# Reshaping a nanobody interface against YbbL

The target is the putative ABC transporter ATP-binding protein YbbL from Crateriforma.

Target sequence: MTELIARKLRHVAPDTNRVLLDDLEIQVSGSDRIGLAGPSGSGKSTLLRSLAFLECRTTGSIDLDGTRIQQGDVPRYRRDVAYLAQRPGFVAGTVEDNLRLPFQFHATSQDHSANPEFDRSAAVDRLKAFGRSDAFLDQDVATLSGGERQIASLIRSMLINPRILLLDEPTSALDADATAVVENVMQDWLQASGDRAWVWISHDANQLNRIANRTWTMNEGKLR

Starting nanobody, numbered sequentially along the chain: QVQLQESGGGLVQPGGSLRLSCAASGSIAIFDELGWYRQPPGKQREWVATIDSNGGTGYADSVKGRFAISRDNAKNTVYLQMNDLKPEDTAVYYCNAEVSWGPSWGQGTQVTVSS

Here is the predicted structure of the unmutated complex.
Amino acid sequence: MTELIARKLRHVAPDTNRVLLDDLEIQVSGSDRIGLAGPSGSGKSTLLRSLAFLECRTTGSIDLDGTRIQQGDVPRYRRDVAYLAQRPGFVAGTVEDNLRLPFQFHATSQDHSANPEFDRSAAVDRLKAFGRSDAFLDQDVATLSGGERQIASLIRSMLINPRILLLDEPTSALDADATAVVENVMQDWLQASGDRAWVWISHDANQLNRIANRTWTMNEGKLR
Amino acid sequence: QVQLQESGGGLVQPGGSLRLSCAASGSIAIFDELGWYRQPPGKQREWVATIDSNGGTGYADSVKGRFAISRDNAKNTVYLQMNDLKPEDTAVYYCNAEVSWGPSWGQGTQVTVSS
């Protein structure tokens, strides 16, 4: 049963000394569809990056399934808990080149023959669910729209088969029809396993009402 | 897997300067955070500096005002300019790159500050 518990998460912005995370206590359980709301600069993205160990100055602790996560555990942890940035990065090349990137990293510091391999058939199946043909795999990422980048990045993260998705405004560059497709695909993804959950940042209250069964509101480093 | 290789370490006198370089075998544009860590003799590895994808930087208190991190995406290289070096800066310095699907670490470069 998926359970992520973070305790005493604290982050102070180094340039302003503003407290962005003020000793937060949070829990994410399987089947949680958490919507994360709050004003810009309230600490929402910092929280998600902290839960993914992508904020080195955040203090506190994280347990996954009762195991305290140490620095040496972080590569394996991130296979289960994946962060998707609002503006995801790409390398020069095709969409397929970029979908392959996570499979070029190892869960350990050395070679790891047990790491999953890129499955092109699985990538095609994901594309079809998002209404995209397999020709999209051959498209140069330099030609992608912002919305196409968001879809490609979401597929890239889903191909790792994580249990928890930490989504930073994942549909902000999409029109309403494409947003609805993404929401439906994500609902199907979550419902396929009781171990799956998300924390989804959106500035659109109507979207949060559609996708969330729990809501967190961030204000000045505190959640309510 | 993106490989990271540090260079520019060495022996320097107190008050001196060094510039560390970290060359990546692939694009650094995909990483959410790039940074430098160090491991002093007999101590645990500690954070030194980070630079995010938007160019925002952060520094440990012990190096603020003396060290500067920068990145060159075209050369896939991260730099650490170290000025006014002190004996307590003696450590193995590691380059680090972070993205959700895994970190990359360099093998380290030795910096020794000795009179």
């Amino acid at each position: 049963m998926t359970e992520l518990i973070a305790r005493k998460l604290r982050h102070v912005a180094p340039d302003t000394n503003r407290v962005l995370l003020d000793d937060l206590e949070i829990q994410v359980s399987g089947s949680d569809r958490i919507g994360l709301a709050g004003p810009s600069g309230s600490g929402k993205s910092t929280l998600l990056r902290s839960l993914a160990f992508l904020e080195c100055r955040t203090t506190g602790s994280i347990d996954l399934d009762g195991t305290r996560i140490q620095q040496g555990d972080v590569p394996r942890y991130r296979r289960d808990v994946a962060y998707l940035a609002q503006r995801p990065g790409f390398v020069a090349g095709t969409v397929e080149d970029n979908l392959r990137l996570p499979f070029q990293f190892h869960a350990t510091s050395q070679d790891h023959s047990a790491n999953p391999e890129f499955d092109r058939s699985a990538a095609v199946d994901r594309l079809k669910a998002f209404g995209r043909s397999d020709a999209f795999l051959d498209q140069d990422v330099a030609t992608l729209s912002g919305g196409e980048r968001q879809i490609a990045s979401l597929i890239r993260s889903m191909l790792i088969n994580p249990r928890i998705l930490l989504l930073d405004e994942p549909t902000s560059a999409l029109d309403a029809d494409a947003t609805a497709v993404v929401e439906n695909v994500m609902q199907d993804w979550l419902q396929a396993s009781g171990d799956r959950a998300w924390v989804w940042i959106s500035h659109d209250a109507n979207q949060l009402n559609r996708i969330a069964n729990r809501t967190w509101t961030m204000n000045e480093g505190k959640l309510r | 897997q993106v490989q990271l290789q540090e260079s520019g370490g060495g022996l320097v006198q107190p008050g001196g300067s060094l510039r560390l370089s970290c060359a990546a075998s692939g694009s650094i544009a995909i990483f959410d955070e790039l940074g430098w860590y160090r491991q002093p003799p007999g101590k645990q590895r500690e954070w030194v500096a980070t630079i995010d994808s938007n160019g925002g930087t952060g520094y440990a208190d012990s190096v603020k005002g003396r060290f500067a991190i920068s990145r060159d995406n075209a050369k896939n290289t991260v730099y650490l300019q170290m000025n006014d070096l002190k004996p307590e800066d003696t450590a193995v310095y590691y380059c680090n790159a972070e993205v959700s699907w895994g970190p990359s670490w360099g093998q380290g470069t030795q910096v020794t500050v000795s009179s």

All structures here, and all verdicts on whether a change helps, harms or preserves binding, are computed rather than measured.

## The three binding loops

The first variant, I30Y/F31K, alters CDR1, where I30 rests against target G89, F90, V91 and L101, and F31 meets target F105. It is strongly disfavored by the calculation, so the starting design remains the current lead. No reliable pose emerges. A bulkier ring and a charge probably suit this nonpolar surface poorly, though their effects cannot be separated.

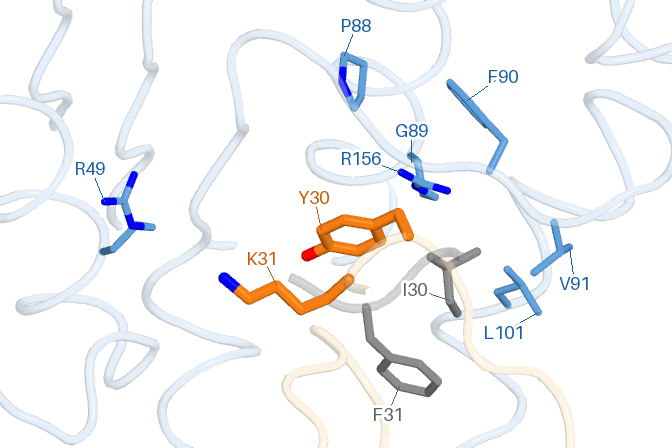
I30Y/F31K near target G89, F90, V91 and L101, with old side chains gray, new ones orange and target residues blue. Each close-up shows one of several predicted models, with close polar atoms joined by dashes; the discussion ignores those that don't recur across predictions.

N54W/S100D replaces CDR2's N54, which hydrogen-bonds to target R87, and CDR3's S100, which lies against target Y83 and hydrogen-bonds to its backbone. The result is a large predicted loss. The nanobody cannot be placed with confidence; tryptophan's bulk or a partly buried aspartate could be responsible.

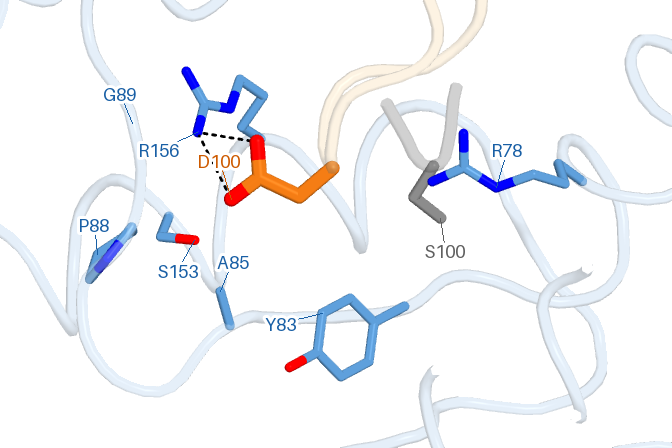
S100D near target R78, Y83 and R156.

In G58Y/W101F, the CDR2 glycine being replaced only grazes target R57, while the CDR3 tryptophan sits among target L101, P102, F105 and R156. Predicted affinity is much higher, and both substitutions are carried forward. Y58 lies against target P14 and R57, while F101 keeps the tryptophan's partners and adds a backbone hydrogen bond to target R79. Tyrosine plausibly fills empty space, and phenylalanine may fit the pocket more comfortably.

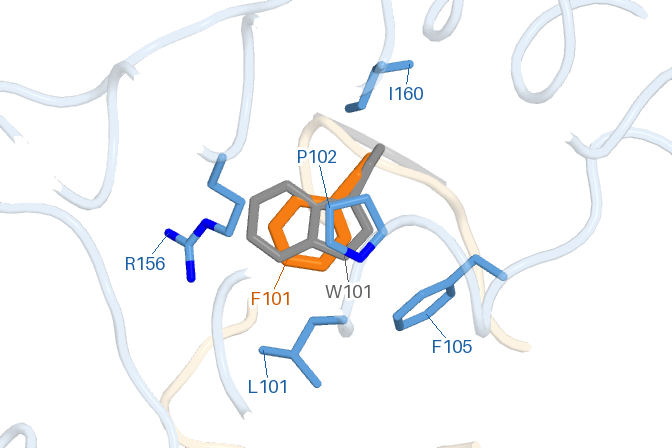
W101F among target L101, P102, F105 and R156.

## Around target F105

P103S removes a CDR3 proline that leans on target P75. It is predicted to improve binding and joins the current lead. S103 only brushes target P75, R78 and F105, while binder E33 gains contact with target L54. Serine's own contacts explain little; a more flexible backbone may let the loop settle better.

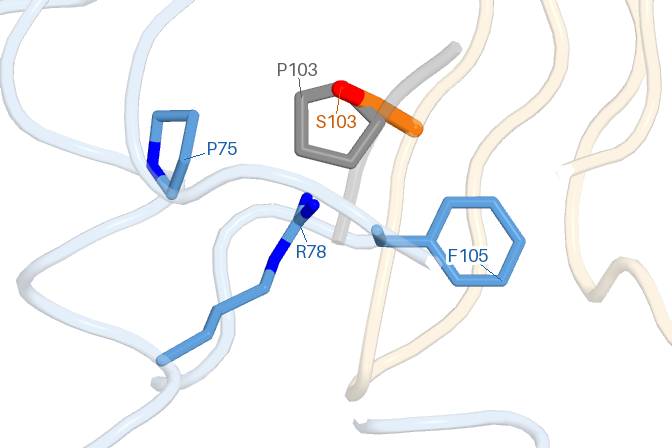
P103S beside target P75, R78 and F105.

I30S/F31V changes the CDR1 pair that now touches target F90 and V91 through I30, and target F105 through F31. The calculation strongly disfavors it and finds no dependable pose. Smaller side chains probably cover too little of the hydrophobic patch. Together with I30Y/F31K, this suggests that both size and nonpolar character matter for the pair.

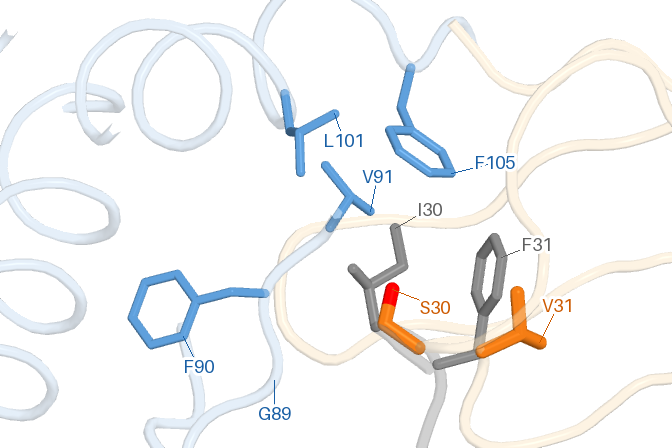
I30S/F31V near target F90, V91 and F105.

G102W puts a large ring in place of a CDR3 glycine that lightly touches target R78 and F105. Predicted affinity is far lower. W102 reaches target F105 and H106, but binder S27, I30 and F31 lose their respective contacts with target V91, F90 and F105. The ring appears to make its contacts at CDR1's expense.

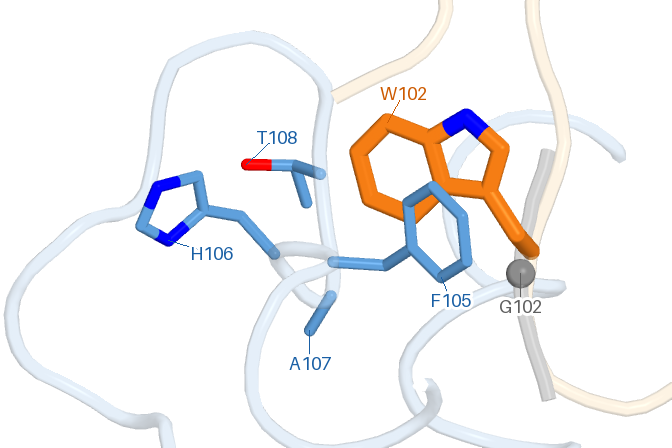
G102W beside target F105 and H106.

## The target P14 and V91 patches

Y58S shortens the tyrosine lying against target P14 and R57. This is predicted to weaken binding. Serine keeps the contact with P14 but loses R57. As a single substitution, it shows that tyrosine contributes in the model, probably by offering a broad face to the arginine side chain.

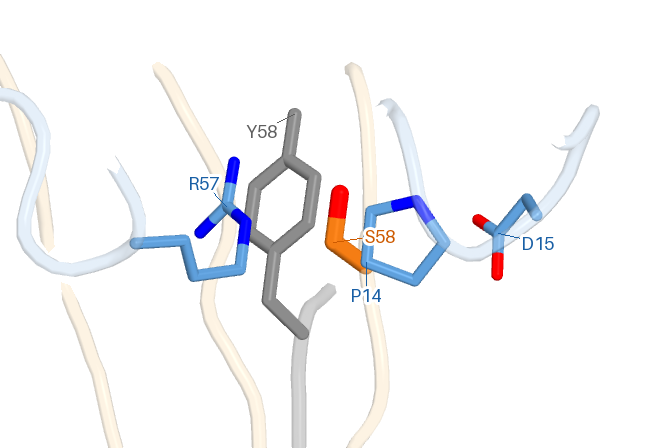
Y58S near target P14 and R57.

S27A/A29L alters two CDR1 residues: S27 contacts target V91, and A29 skims target G89. The pair brings a predicted gain and is kept. A27 and L29 make only glancing contact with those same partners, while binder Y58 picks up target C56. The local contacts do not explain the gain, and neither substitution can be credited alone.

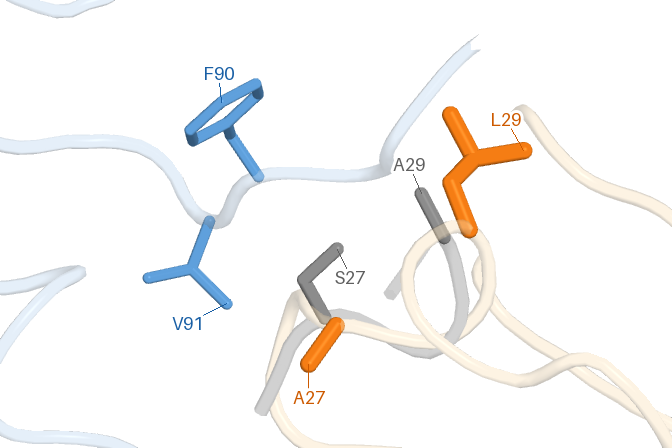
S27A/A29L near target F90 and V91.

## The pocket at target L101 and P102

F101E puts a carboxylate where the binder's ring nestles among target L101, P102, F105 and R156. A large predicted loss follows, with no trustworthy pose. Although glutamate could in principle pair with the arginine, the pocket is mostly nonpolar, and burying a charge while removing the ring is probably too costly.

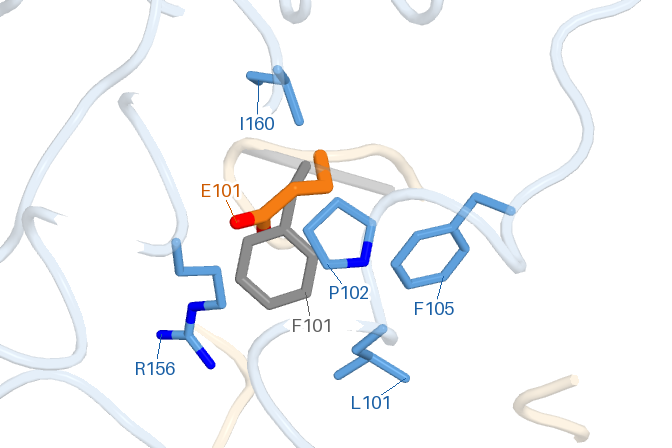
F101E among target L101, P102, F105 and R156.

Y58G/F101E combines that pocket substitution with removal of the tyrosine covering target P14, C56 and R57. It too is predicted to impair binding severely, and the binder's placement is again uncertain. Since F101E alone has this effect, the variant says little about position 58.

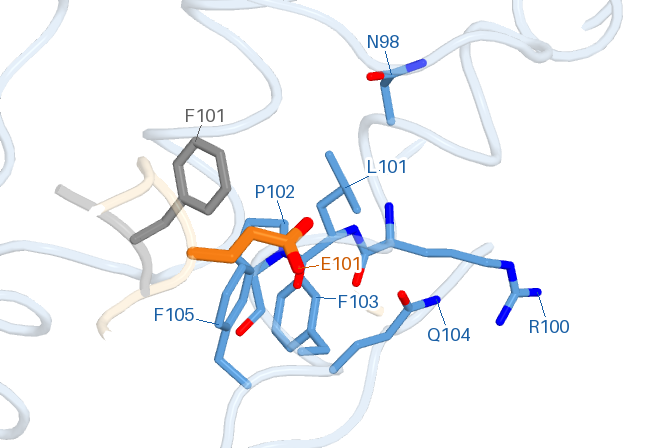
F101E near target L101, P102 and F105, with the variant laid onto the earlier design's pose.

## Target L54, Y83 and neighboring surfaces

E33L replaces a CDR1 glutamate that touches target L54, E55 and C56 and hydrogen-bonds to the C56 backbone. The calculation favors it, and it enters the current lead. L33 contacts only target L54. Removing a negative charge beside target E55, while pairing two leucines, seems to outweigh the lost hydrogen bond.

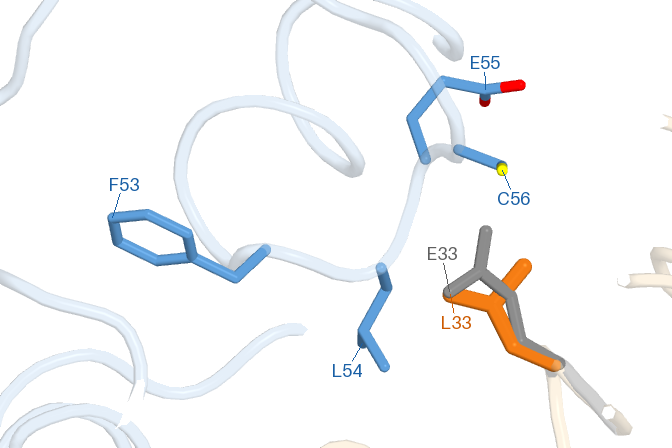
E33L beside target L54, E55 and C56.

L33E/V99G returns glutamate to the position facing target L54 and removes a CDR3 valine that grazes target L54 and R78. Predicted affinity is lower. E33 regains its hydrogen bond but sits near the like charge of target E55, and the G99 backbone hydrogen-bonds to target R78. Other contacts rearrange, with binder Y58 losing its packing against target C56. Charge repulsion fits the previous result, although V99G may contribute.

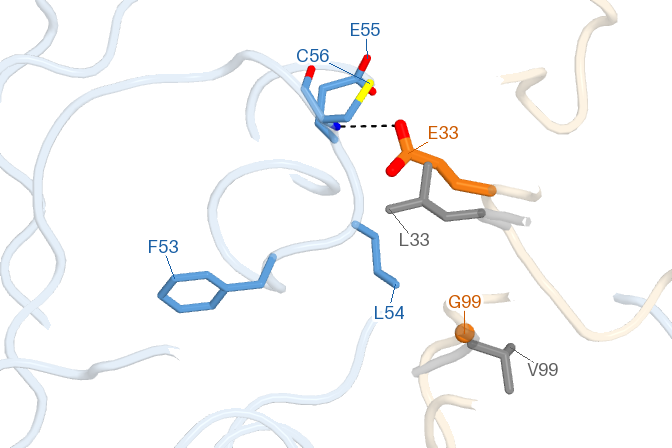
The L33E/V99G variant around target L54, E55 and C56.

D32I makes the neighboring CDR1 residue, which also rests on target L54, nonpolar. Predicted binding is essentially unchanged, and the current lead keeps D32. Isoleucine touches both L54 and Y83 of the target, so an added hydrophobic contact does not guarantee a predicted gain.

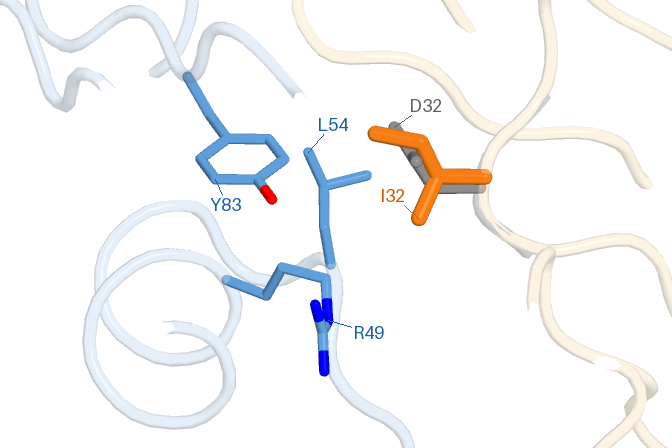
D32I near target L54 and Y83.

N54F/F101V enlarges an asparagine that just reaches target R49 and shrinks the ring held by target L101, P102, F105 and R156. It is predicted to weaken binding greatly. The pose shifts, with binder F54 meeting target R49 and E55 and forming a backbone hydrogen bond to target R57. Neither V101 nor F31 of the binder now packs against target F105. Valine may underfill the pocket, but N54F could share the blame.

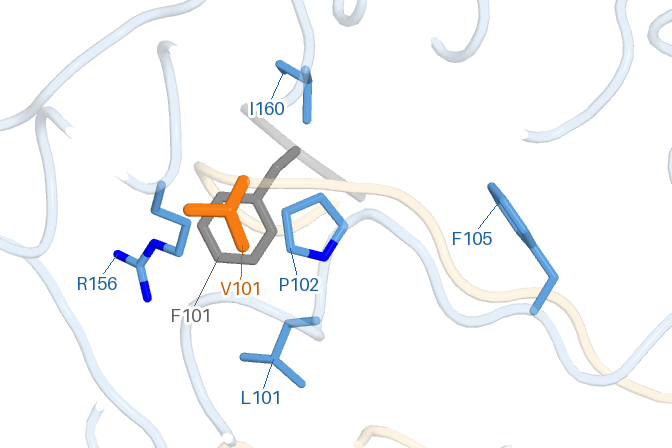
F101V among target L101, P102, F105 and R156.

D32F/L33W installs aromatic rings at two positions that contact target L54. This is heavily disfavored by the calculation, which yields no convincing pose. Because isoleucine is tolerated at 32 and leucine is favored at 33, crowding is a likelier cause than nonpolar character.

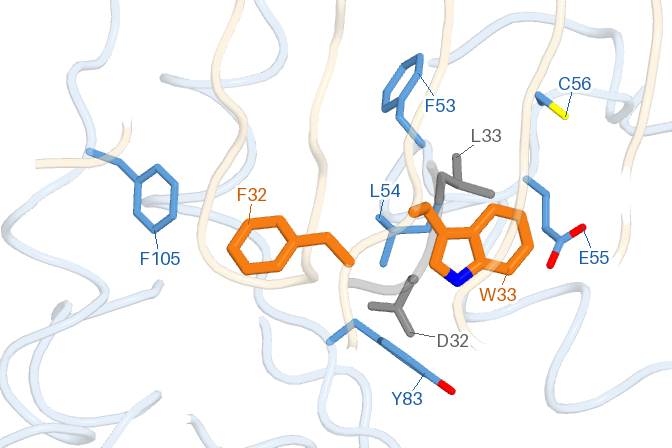
D32F/L33W near target L54, E55 and Y83.

T57I/S100I replaces a CDR2 threonine that brushes target P14 and the serine hydrogen-bonded to the backbone of target Y83. The predicted loss is large. In a shifted pose, I57 has no consistent partner, I100 touches target L54 and Y83 without the hydrogen bond, and binder V99 takes over from F31 against target F105. Losing the small hydroxyl side chain is a plausible cause, though it is not tested alone.

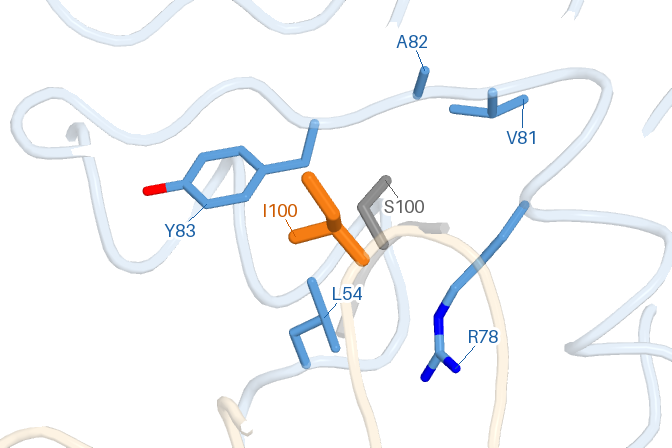
S100I near target L54, R78 and Y83.

L33E/Y58G reverts the leucine against target L54 and the tyrosine now spanning target H11, P14, C56 and R57. Predicted affinity is much lower. E33 keeps contact with target L54 and hydrogen-bonds to the C56 backbone, while G58 scarcely reaches C56. The drop exceeds the gain from E33L, suggesting that the missing tyrosine adds a cost of its own.

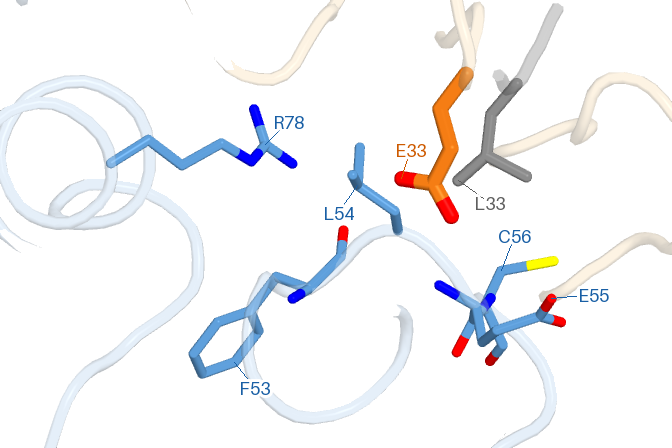
L33E beside target L54, E55 and C56.

## The interface as a whole

The best design carries S27A/A29L/E33L/G58Y/W101F/P103S. Its interface is modelled with confidence, and its predicted affinity is far higher than that of the starting nanobody.

Final sequence: QVQLQESGGGLVQPGGSLRLSCAASGAILIFDLLGWYRQPPGKQREWVATIDSNGGTYYADSVKGRFAISRDNAKNTVYLQMNDLKPEDTAVYYCNAEVSFGSSWGQGTQVTVSS

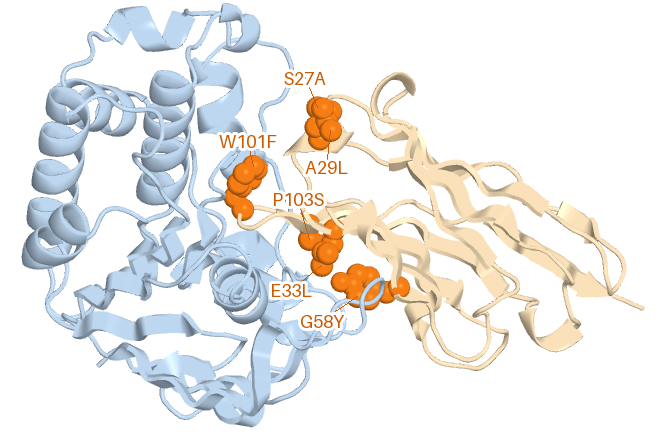
The final complex, with the target pale blue, the binder pale orange and side chains that differ from the start as orange spheres.

The predictions favor two aromatic anchors on the binder: F101 in the pocket of target L101, P102, F105 and R156, and Y58 across target H11, P14, C56 and R57. They also favor leucine over glutamate at 33, beside target L54 and E55, and serine over proline at 103. Position 32 accepts aspartate or isoleucine.

Evidence from paired substitutions supports hydrophobic I30 and F31 against target F90, V91 and F105, a small hydrogen-bonding S100 at target Y83, and A27 with L29. The modelled salt bridge from binder E98 to target R78, and the packing of binder W47 against target C56 and R57, persist but are untested.

The calculations disfavor negative charge at binder positions 33 and 101, loss of the ring at 58, tryptophan in place of G102, and large rings at 32 and 33 together. Aromatics at binder position 54 are also suspect, though they appear only alongside other substitutions.